# Shaping a minibinder against a HicB-like antitoxin

The target is a HicB-like antitoxin domain-containing protein from Cytophagales, possibly a single domain of it: MHEMKSRNYKVHITKQEDGGYMANIPSLQHCFSFGETIEEAIEHVKEALEGVLMVMEEKGLPIPDDNDVIEASITISESSSKNRLSNLVSA

The starting design is a 93-residue helical minibinder: SEFEELIEELKKYFEENEDKISEPIKKLIEKQIKHAEKSKRIRKKLLRKLVKEEETKVRRILERLKNGEEIEDLSIDDIEILAIVIAVVLANQ

Computed backbone of the complex, before any changes:
């Protein structure tokens, strides 16, 4: 089986309050785009990423990737409104 | 406004130096323009993000260019911001 090598990048999607979606690449400081749908936002950020990578290659910069990055999530219940830090300091 | 004057100055600089910009940078800018042109909402979101979060960097980029630095010599982060600025200014209204 021939194995193809590629660079993997994580994409974060943020729903916007006034509609639409922002997509960003966390491993690159300013690689982001917007779309009307999630799919469009991903398409736009992918095109921006490809452009950024071409510029980085032209400049001989080290190119990051997320091939070894694993993402997970943690859910915290917010049932207690009385848990304030000030109660611990007694100031 | 001062920010509108700032991005118009960057537009002028880009237009006067467009033939000196590498093909990868031109393609990055063209993609951002195309995205901003497809949707007035996308253009508005890009502008709002620049004003709210990146104004200091936009000012710094202009000052470096006015001091004689070339677009090719900017950092990758600054080139990304520049591409968004140009897209916002050049997208059809």
């Amino acid at each position: 089986m021939h194995e193809m090598k590629s660079r993997n990048y994580k994409v974060h999607i943020t729903k916007q309050e006034d509609g639409g979606y922002m997509a960003n690449i966390p491993s690159l400081q300013h690689c982001f785009s917007f779309g009307e749908t999630i799919e469009e936002a991903i398409e736009h950020v992918k095109e921006a990423l490809e452009g950024v990578l071409m510029v980085m290659e032209e400049k001989g910069l080290p190119i990051p990737d997320d091939n070894d990055v694993i993402e997970a999530s943690i859910t915290i219940s917010e049932s207690s409104s009385k848990n304030r830090l000030s109660n611990l300091v007694s100031a | 406004s001062e920010f509108e004057e700032l991005i118009e100055e960057l537009k002028k600089y880009f237009e006067e130096n467009e033939d000196k910009i590498s093909e990868p940078i031109k393609k990055l800018i063209e993609k951002q323009i195309k995205h901003a042109e497809k949707s007035k909402r996308i253009r508005k979101k890009l502008l709002r993000k620049l004003v709210k979060e990146e104004e200091t960097k936009v000012r710094r980029i202009l000052e470096r260019l006015k001091n004689g630095e070339e677009i090719e010599d900017l950092s990758i982060d600054d080139i990304e911001i520049l591409a968004i600025v140009i897209a916002v200014v050049l997208a059809n209204q």

The site spans a target helix and neighboring strands and loops. Along the helix, His44, Glu47 and Glu50 give way to a nonpolar stretch around Gly51, Val52 and Val55, followed by Glu58 and Lys59. The strands display Phe32 and Phe34, and the loops offer Asp18, His30 and Glu36.

All structures and outcomes here are computed, and none is measured. Each candidate is compared with the working design, the best so far, and its swaps are carried forward only if it does better. Swapped residues always belong to the binder.

## p.Pro24Ala

Pro24, in binder helix 2, rests against target Met54, Val55 and Glu58. Carrying p.Pro24Ala, the binder is predicted to bind about as before. Alanine reaches the same residues, which suggests that a small nonpolar side chain suffices and the proline ring is dispensable.

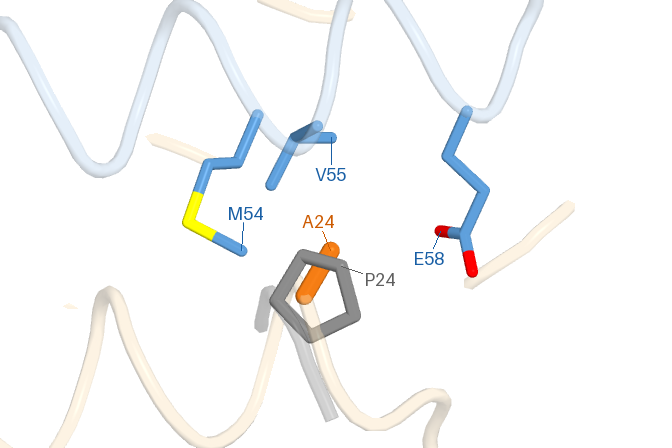
The p.Pro24Ala swap beside target Met54, Val55 and Glu58, with the old side chain gray, the new one orange and target residues blue. These views use one predicted model apiece and draw its polar contacts as dashes; the text goes by what most predictions agree on, which may be fewer bonds.

## p.His35Gln

His35, in helix 2, lies against target His44 and hydrogen-bonds to Glu47. For binding, p.His35Gln is predicted to be detrimental. Glutamine keeps both contacts and adds hydrogen bonds to target Ser33 and the His44 backbone. These may not repay the cost of stripping water from a flexible amide.

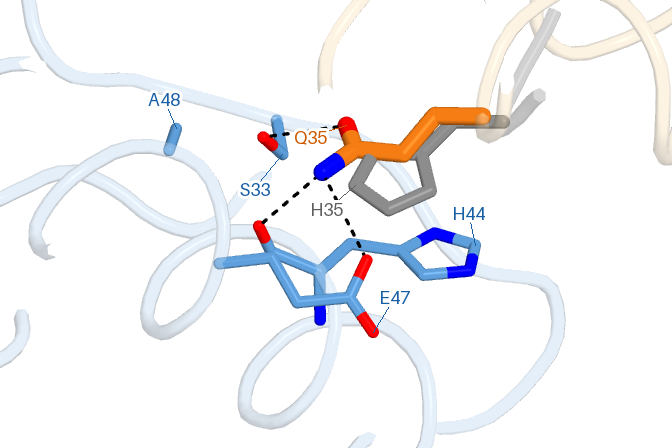
The p.His35Gln swap with target Ser33, His44, Glu47 and Ala48.

## p.Ile76Leu + p.Asp77Glu

In helix 4, Ile76 nestles among target Val52, Val55, Met56 and Leu61, while Asp77 touches target Gln29 and His30. Together the swaps decrease predicted affinity. Leucine keeps the same partners, but glutamate retains only His30. Altered branching or a longer acid could spoil the fit, and the pair cannot tell us which.

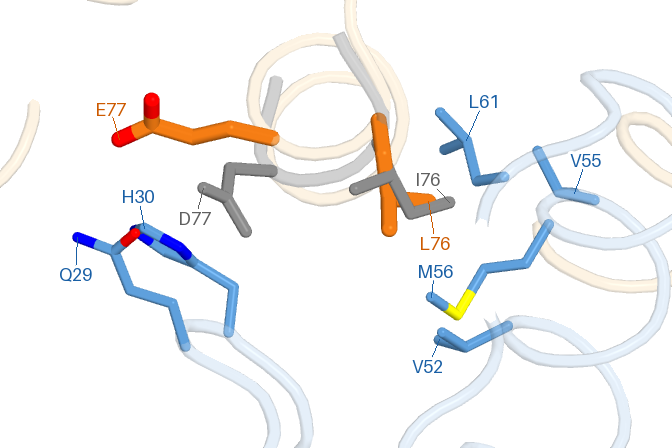
The p.Ile76Leu + p.Asp77Glu swaps with target Gln29, His30, Val52, Val55, Met56 and Leu61.

## p.Leu46Tyr + p.Ile79Val

Leu46, in helix 3, leans on target Phe34, and Ile79, in helix 4, grazes target Val55 and Lys59. The expected effect on affinity is detrimental. Tyrosine keeps Phe34 and adds packing and a hydrogen bond with target Ser33, while valine remains marginal. These contacts do not explain the decline.

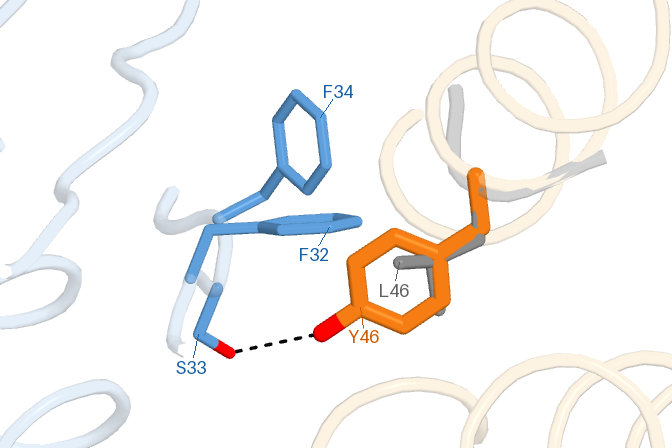
The p.Leu46Tyr swap with target Phe32, Ser33 and Phe34.

## p.His35Ile

His35 again starts against target His44, hydrogen-bonded to Glu47. With p.His35Ile, the binder is predicted to bind more readily, and this becomes the working design. Isoleucine gives up the hydrogen bond but stays on His44, and binder Lys31 now forms salt bridges with target Glu47 and Glu50. Given the glutamine result, nonpolar packing seems to suit this spot better than extra hydrogen bonds.

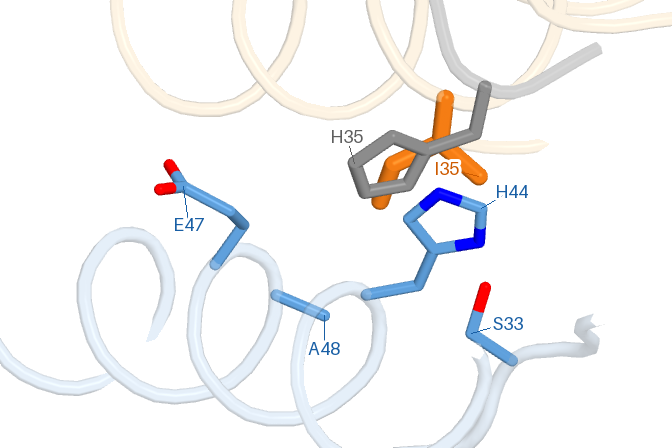
The p.His35Ile swap with target Ser33, His44, Glu47 and Ala48.

## p.Ile35Ser + p.Ile76Trp

Ile35 covers target His44, and Ile76 sits against target Val52, Val55, Met56 and Leu61. For binding, the pair is predicted to be strongly detrimental. Serine keeps His44 and hydrogen-bonds to target Ser33. Tryptophan keeps isoleucine's partners, but binder Ile25 loses target Val55. Lost nonpolar surface at 35, crowding at 76, or both may be responsible.

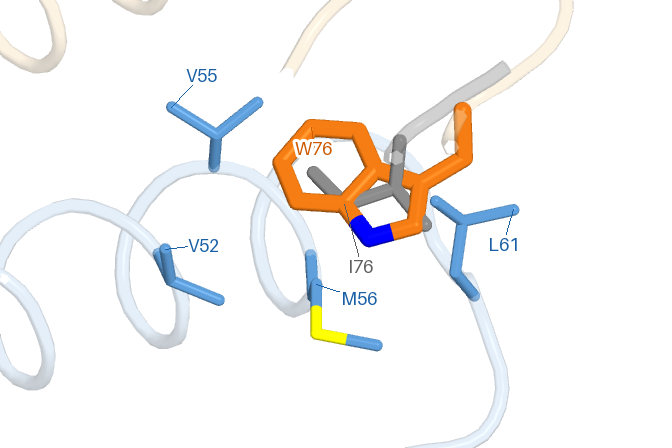
The p.Ile76Trp swap with target Val52, Val55, Met56 and Leu61.

## p.Lys27Arg

Lys27, in helix 2, lies along target Met54. The p.Lys27Arg change leaves predicted affinity essentially unaltered. Arginine makes the same contact, probably because both side chains offer a hydrocarbon stem to the methionine.

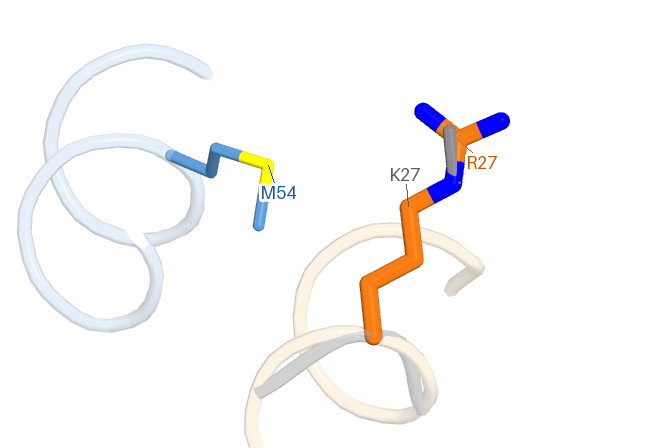
The p.Lys27Arg swap beside target Met54.

## p.Arg41Leu + p.Glu54Val

In helix 3, Arg41 forms a salt bridge with target Glu36, touches Gly19, and hydrogen-bonds to the backbone of Asp18 and Gly19. Binder Glu54 lies against target His30 and hydrogen-bonds to it. The expected effect on affinity is severely detrimental. Leucine finds no lasting partner and valine only brushes His30. Neither can replace the lost polar bonds, which likely explains the drop, though their shares are unknown.

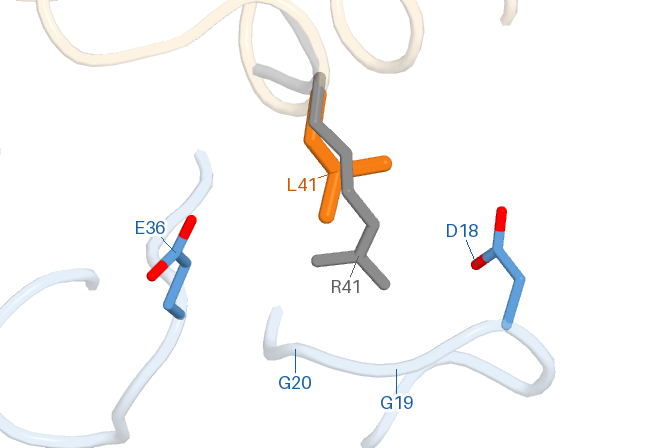
The p.Arg41Leu swap with target Asp18, Gly19, Gly20 and Glu36.

## p.Leu28Phe

Leu28, in helix 2, sits over target Gly51 and Val55. Bearing p.Leu28Phe, the binder is predicted to bind less readily. The ring also reaches target Ala48 and Val52, so more contact need not mean a better fit. Glycine leaves a shallow hollow on a helix, and a rigid ring may be too bulky for this one.

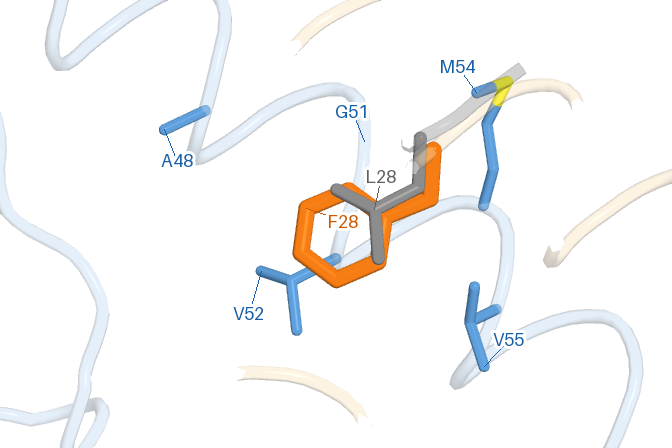
The p.Leu28Phe swap with target Ala48, Gly51, Val52, Met54 and Val55.

## p.Gln32Phe + p.Ile76Trp

Gln32, in helix 2, skims target Ala48, while Ile76 occupies the target's Val52, Val55, Met56 and Leu61 patch. The pair is predicted to be very harmful to binding. Phenylalanine settles against Ala48, and tryptophan loses Val55. Both candidates containing Trp76 fare badly, which points toward excess bulk there, although neither tests it alone.

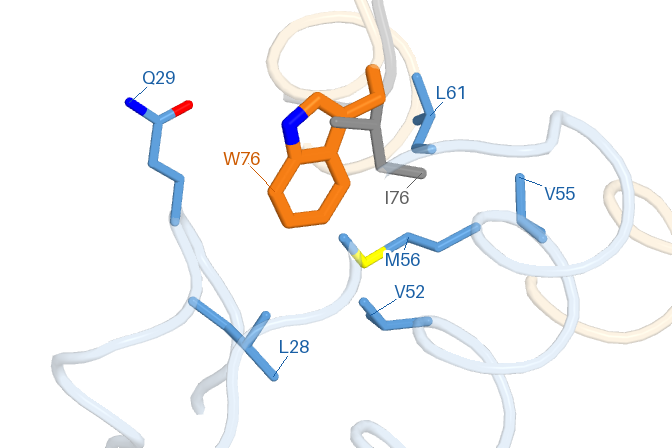
The p.Ile76Trp swap with target Gln29, Val52, Val55, Met56 and Leu61.

## p.Lys31Tyr

Lys31, in helix 2, forms salt bridges with target Glu47 and Glu50 and touches Glu50 and Gly51. The p.Lys31Tyr change decreases predicted affinity. Tyrosine lies against all of these residues but carries no charge, so packing apparently cannot replace a cation between the glutamates.

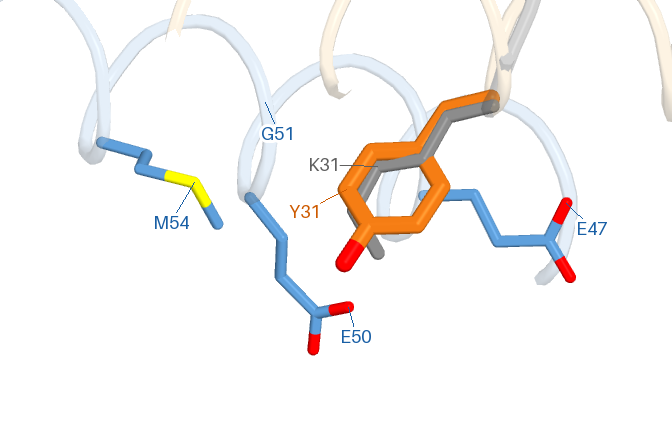
The p.Lys31Tyr swap with target Glu47, Glu50, Gly51 and Met54.

## p.Leu28Met + p.Gln32Met

Leu28 covers target Gly51 and Val55, and Gln32 only just reaches target Ala48. Little effect on affinity is expected. Met28 keeps leucine's partners and adds target Val52, while Met32 makes no lasting contact. A flexible chain of roughly leucine's size may adapt to the hollow better than a ring does.

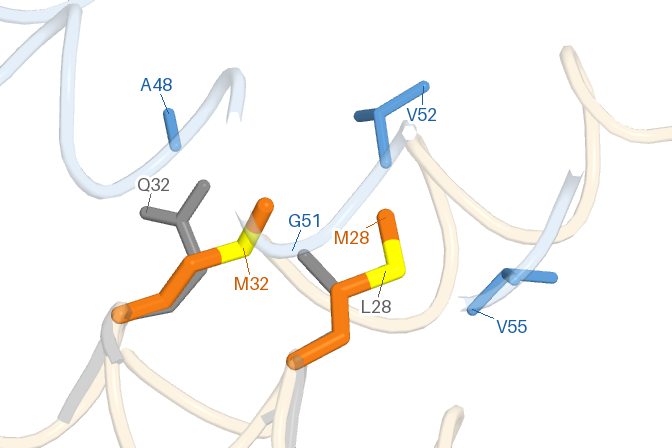
The p.Leu28Met + p.Gln32Met swaps with target Ala48, Gly51, Val52 and Val55.

## p.Lys49Arg + p.Glu80Leu

Lys49, in helix 3, stretches across target Met22, Phe32 and Phe34. Glu80, in helix 4, touches target His30 and Val52 and hydrogen-bonds to the His30 backbone. With both swaps, the binder is predicted to bind much as before. Arginine keeps only Phe32, while leucine trades the hydrogen bond for packing on target Cys31. Both swaps could be mild, or their effects could cancel.

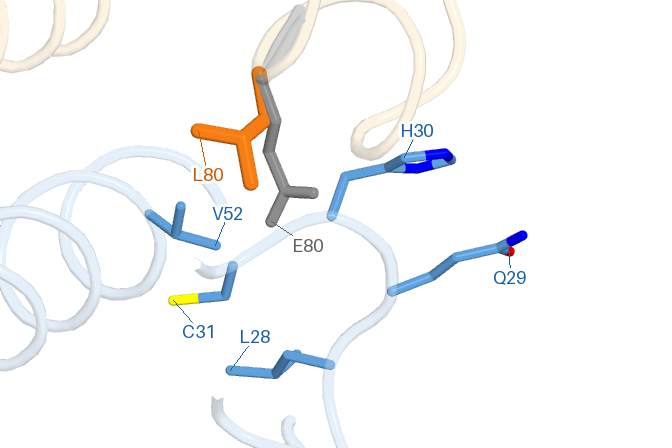
The p.Glu80Leu swap with target Gln29, His30, Cys31 and Val52.

## p.Ile84Trp

Ile84, in helix 4, meets target Phe32. For binding, p.Ile84Trp is predicted to be strongly detrimental. Tryptophan still touches Phe32 and gains no new partner. The contacts do not account for so large a loss, though the bigger ring may crowd the interface.

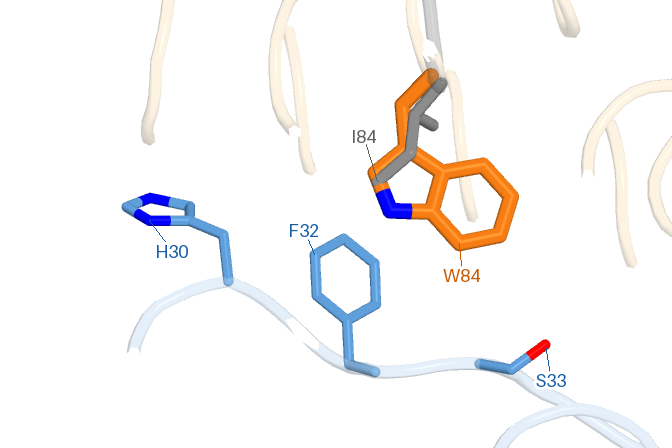
The p.Ile84Trp swap with target His30, Phe32 and Ser33.

## p.Lys27Met

Lys27 runs alongside target Met54. The p.Lys27Met change makes little difference to predicted affinity. Methionine preserves the contact, as arginine does, so positive charge appears unnecessary here.

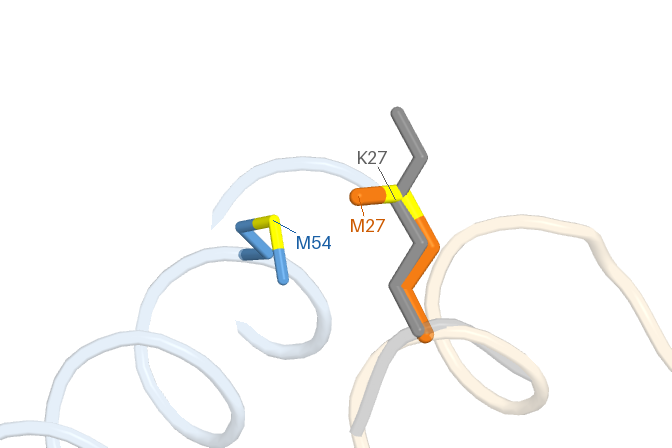
The p.Lys27Met swap beside target Met54.

## p.Glu72Tyr + p.Glu80Leu

Glu72, in a binder loop, holds target Lys59 through a salt bridge and a backbone hydrogen bond. Glu80 contacts target Val52 and His30, including the latter's backbone. The expected effect on affinity is about neutral. Tyrosine loses the salt bridge, keeps the backbone bond, and lies against target Glu58 and Lys59. Leucine again touches target His30, Cys31 and Val52. Neither acid seems essential, though compensation remains possible.

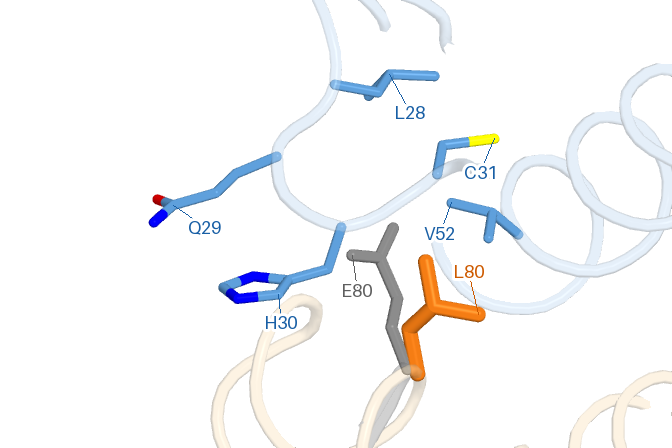
The p.Glu80Leu swap with target Gln29, His30, Cys31 and Val52.

## p.Lys57Gln

Lys57, in helix 3, makes only glancing contact with target His30. Carrying p.Lys57Gln, the binder is predicted to bind more readily, and the swap joins the working design. Glutamine packs against His30 and hydrogen-bonds to it, while binder Asp77 gives up its own bond to that residue. The shorter, neutral amide may be better placed to pair with the histidine ring.

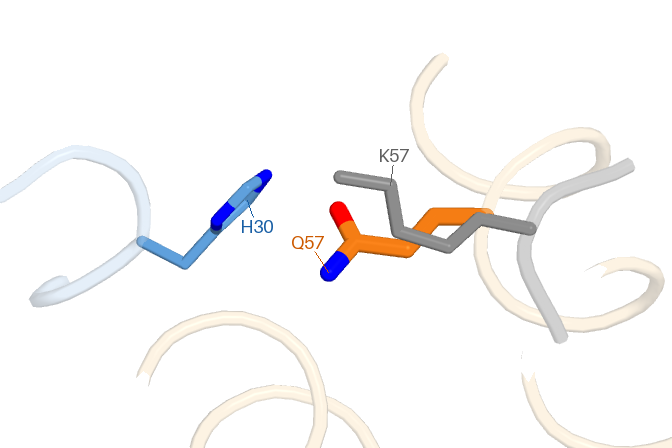
The p.Lys57Gln swap beside target His30.

## p.Leu28Val

In the current working design, Leu28 contacts target Gly51, Val52 and Val55. For binding, p.Leu28Val is predicted to be highly detrimental. Valine reaches only Gly51, and binder Lys31 loses its salt bridges to target Glu47 and Glu50. Valine is probably too short for the hollow, and its poorer helix propensity may add to the cost.

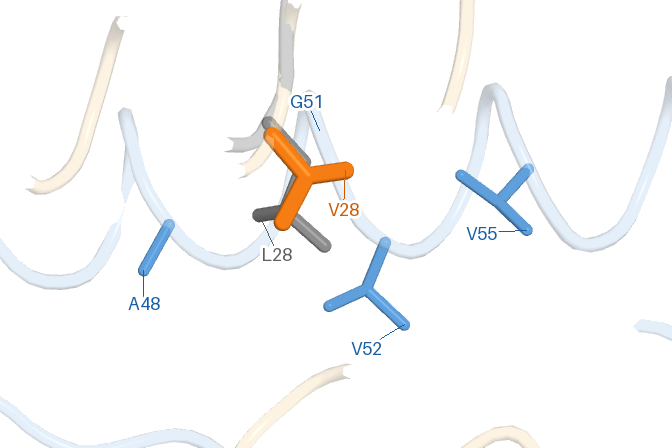
The p.Leu28Val swap with target Ala48, Gly51, Val52 and Val55.

## p.Lys38Ser + p.Glu72Asn

Lys38, in helix 2, grazes target His44, and Glu72 has its salt bridge and backbone hydrogen bond to target Lys59. Together the swaps increase predicted affinity, and both are kept. Serine remains peripheral, and asparagine retains only the backbone bond. Elsewhere, binder Leu74 gains a backbone bond to target Lys59, Ser22 hydrogen-bonds to target Glu58, and Ile79 packs against target Val55, while binder Glu54 loses its bond to target His30. The loop may sit better, but similar bonds appear with Tyr72 without a gain, and neither swap can take sole credit.

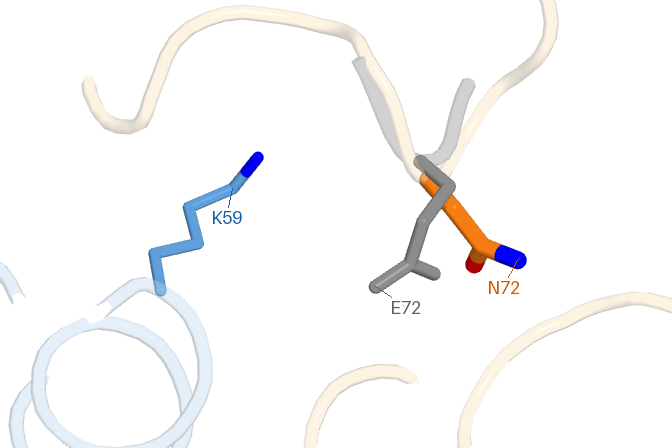
The p.Glu72Asn swap beside target Lys59.

## The resulting design

The best design overall carries p.His35Ile + p.Lys38Ser + p.Lys57Gln + p.Glu72Asn. It is predicted to bind far better than the starting design, with a confidently modelled interface.

Its sequence is: SEFEELIEELKKYFEENEDKISEPIKKLIEKQIKIAESSKRIRKKLLRKLVKEEETQVRRILERLKNGEEINDLSIDDIEILAIVIAVVLANQ

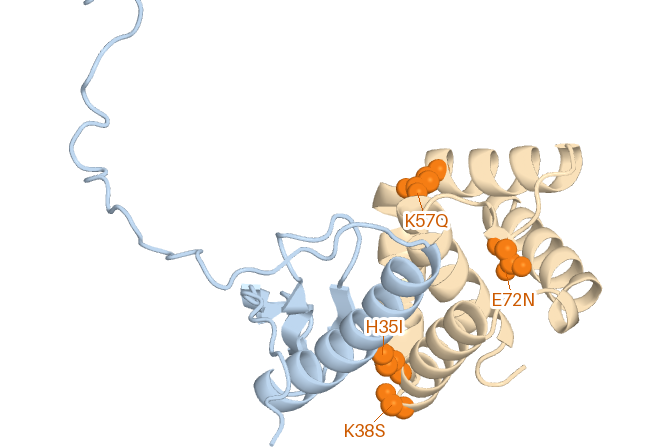
The final complex, with the target pale blue, the binder pale orange and side chains that differ from the start as orange spheres.

## What this target wants from a binder

The predictions favor medium-sized aliphatic side chains on the target's nonpolar surfaces: binder Leu28 over Gly51 and Val55, Ile35 on His44, Ile76 among Val52, Val55, Met56 and Leu61, and Ile84 on Phe32. Binder Ile42, Leu46 and Lys49 cover target Phe34.

Around that core, they favor positive charge facing the target's acids, with binder Lys31 between Glu47 and Glu50 and Arg41 beside Glu36. Binder Lys45 and Arg48 pair with target Asp18, though neither is varied. A neutral amide at binder position 57 suits target His30, while the bond from position 72 to target Lys59 uses the backbone and survives different side chains. Positions 24 and 27 tolerate the swaps tried, and position 80 appears to accept leucine.

The models argue against aromatic rings at binder positions 28 and 31, valine at 28, glutamine at 35 and tryptophan at 84. Less certainly, because these swaps come in pairs, they disfavor tryptophan at 76, serine at 35 and nonpolar replacements at 41 and 54. Overall, they reward matched size and charge more than added contacts.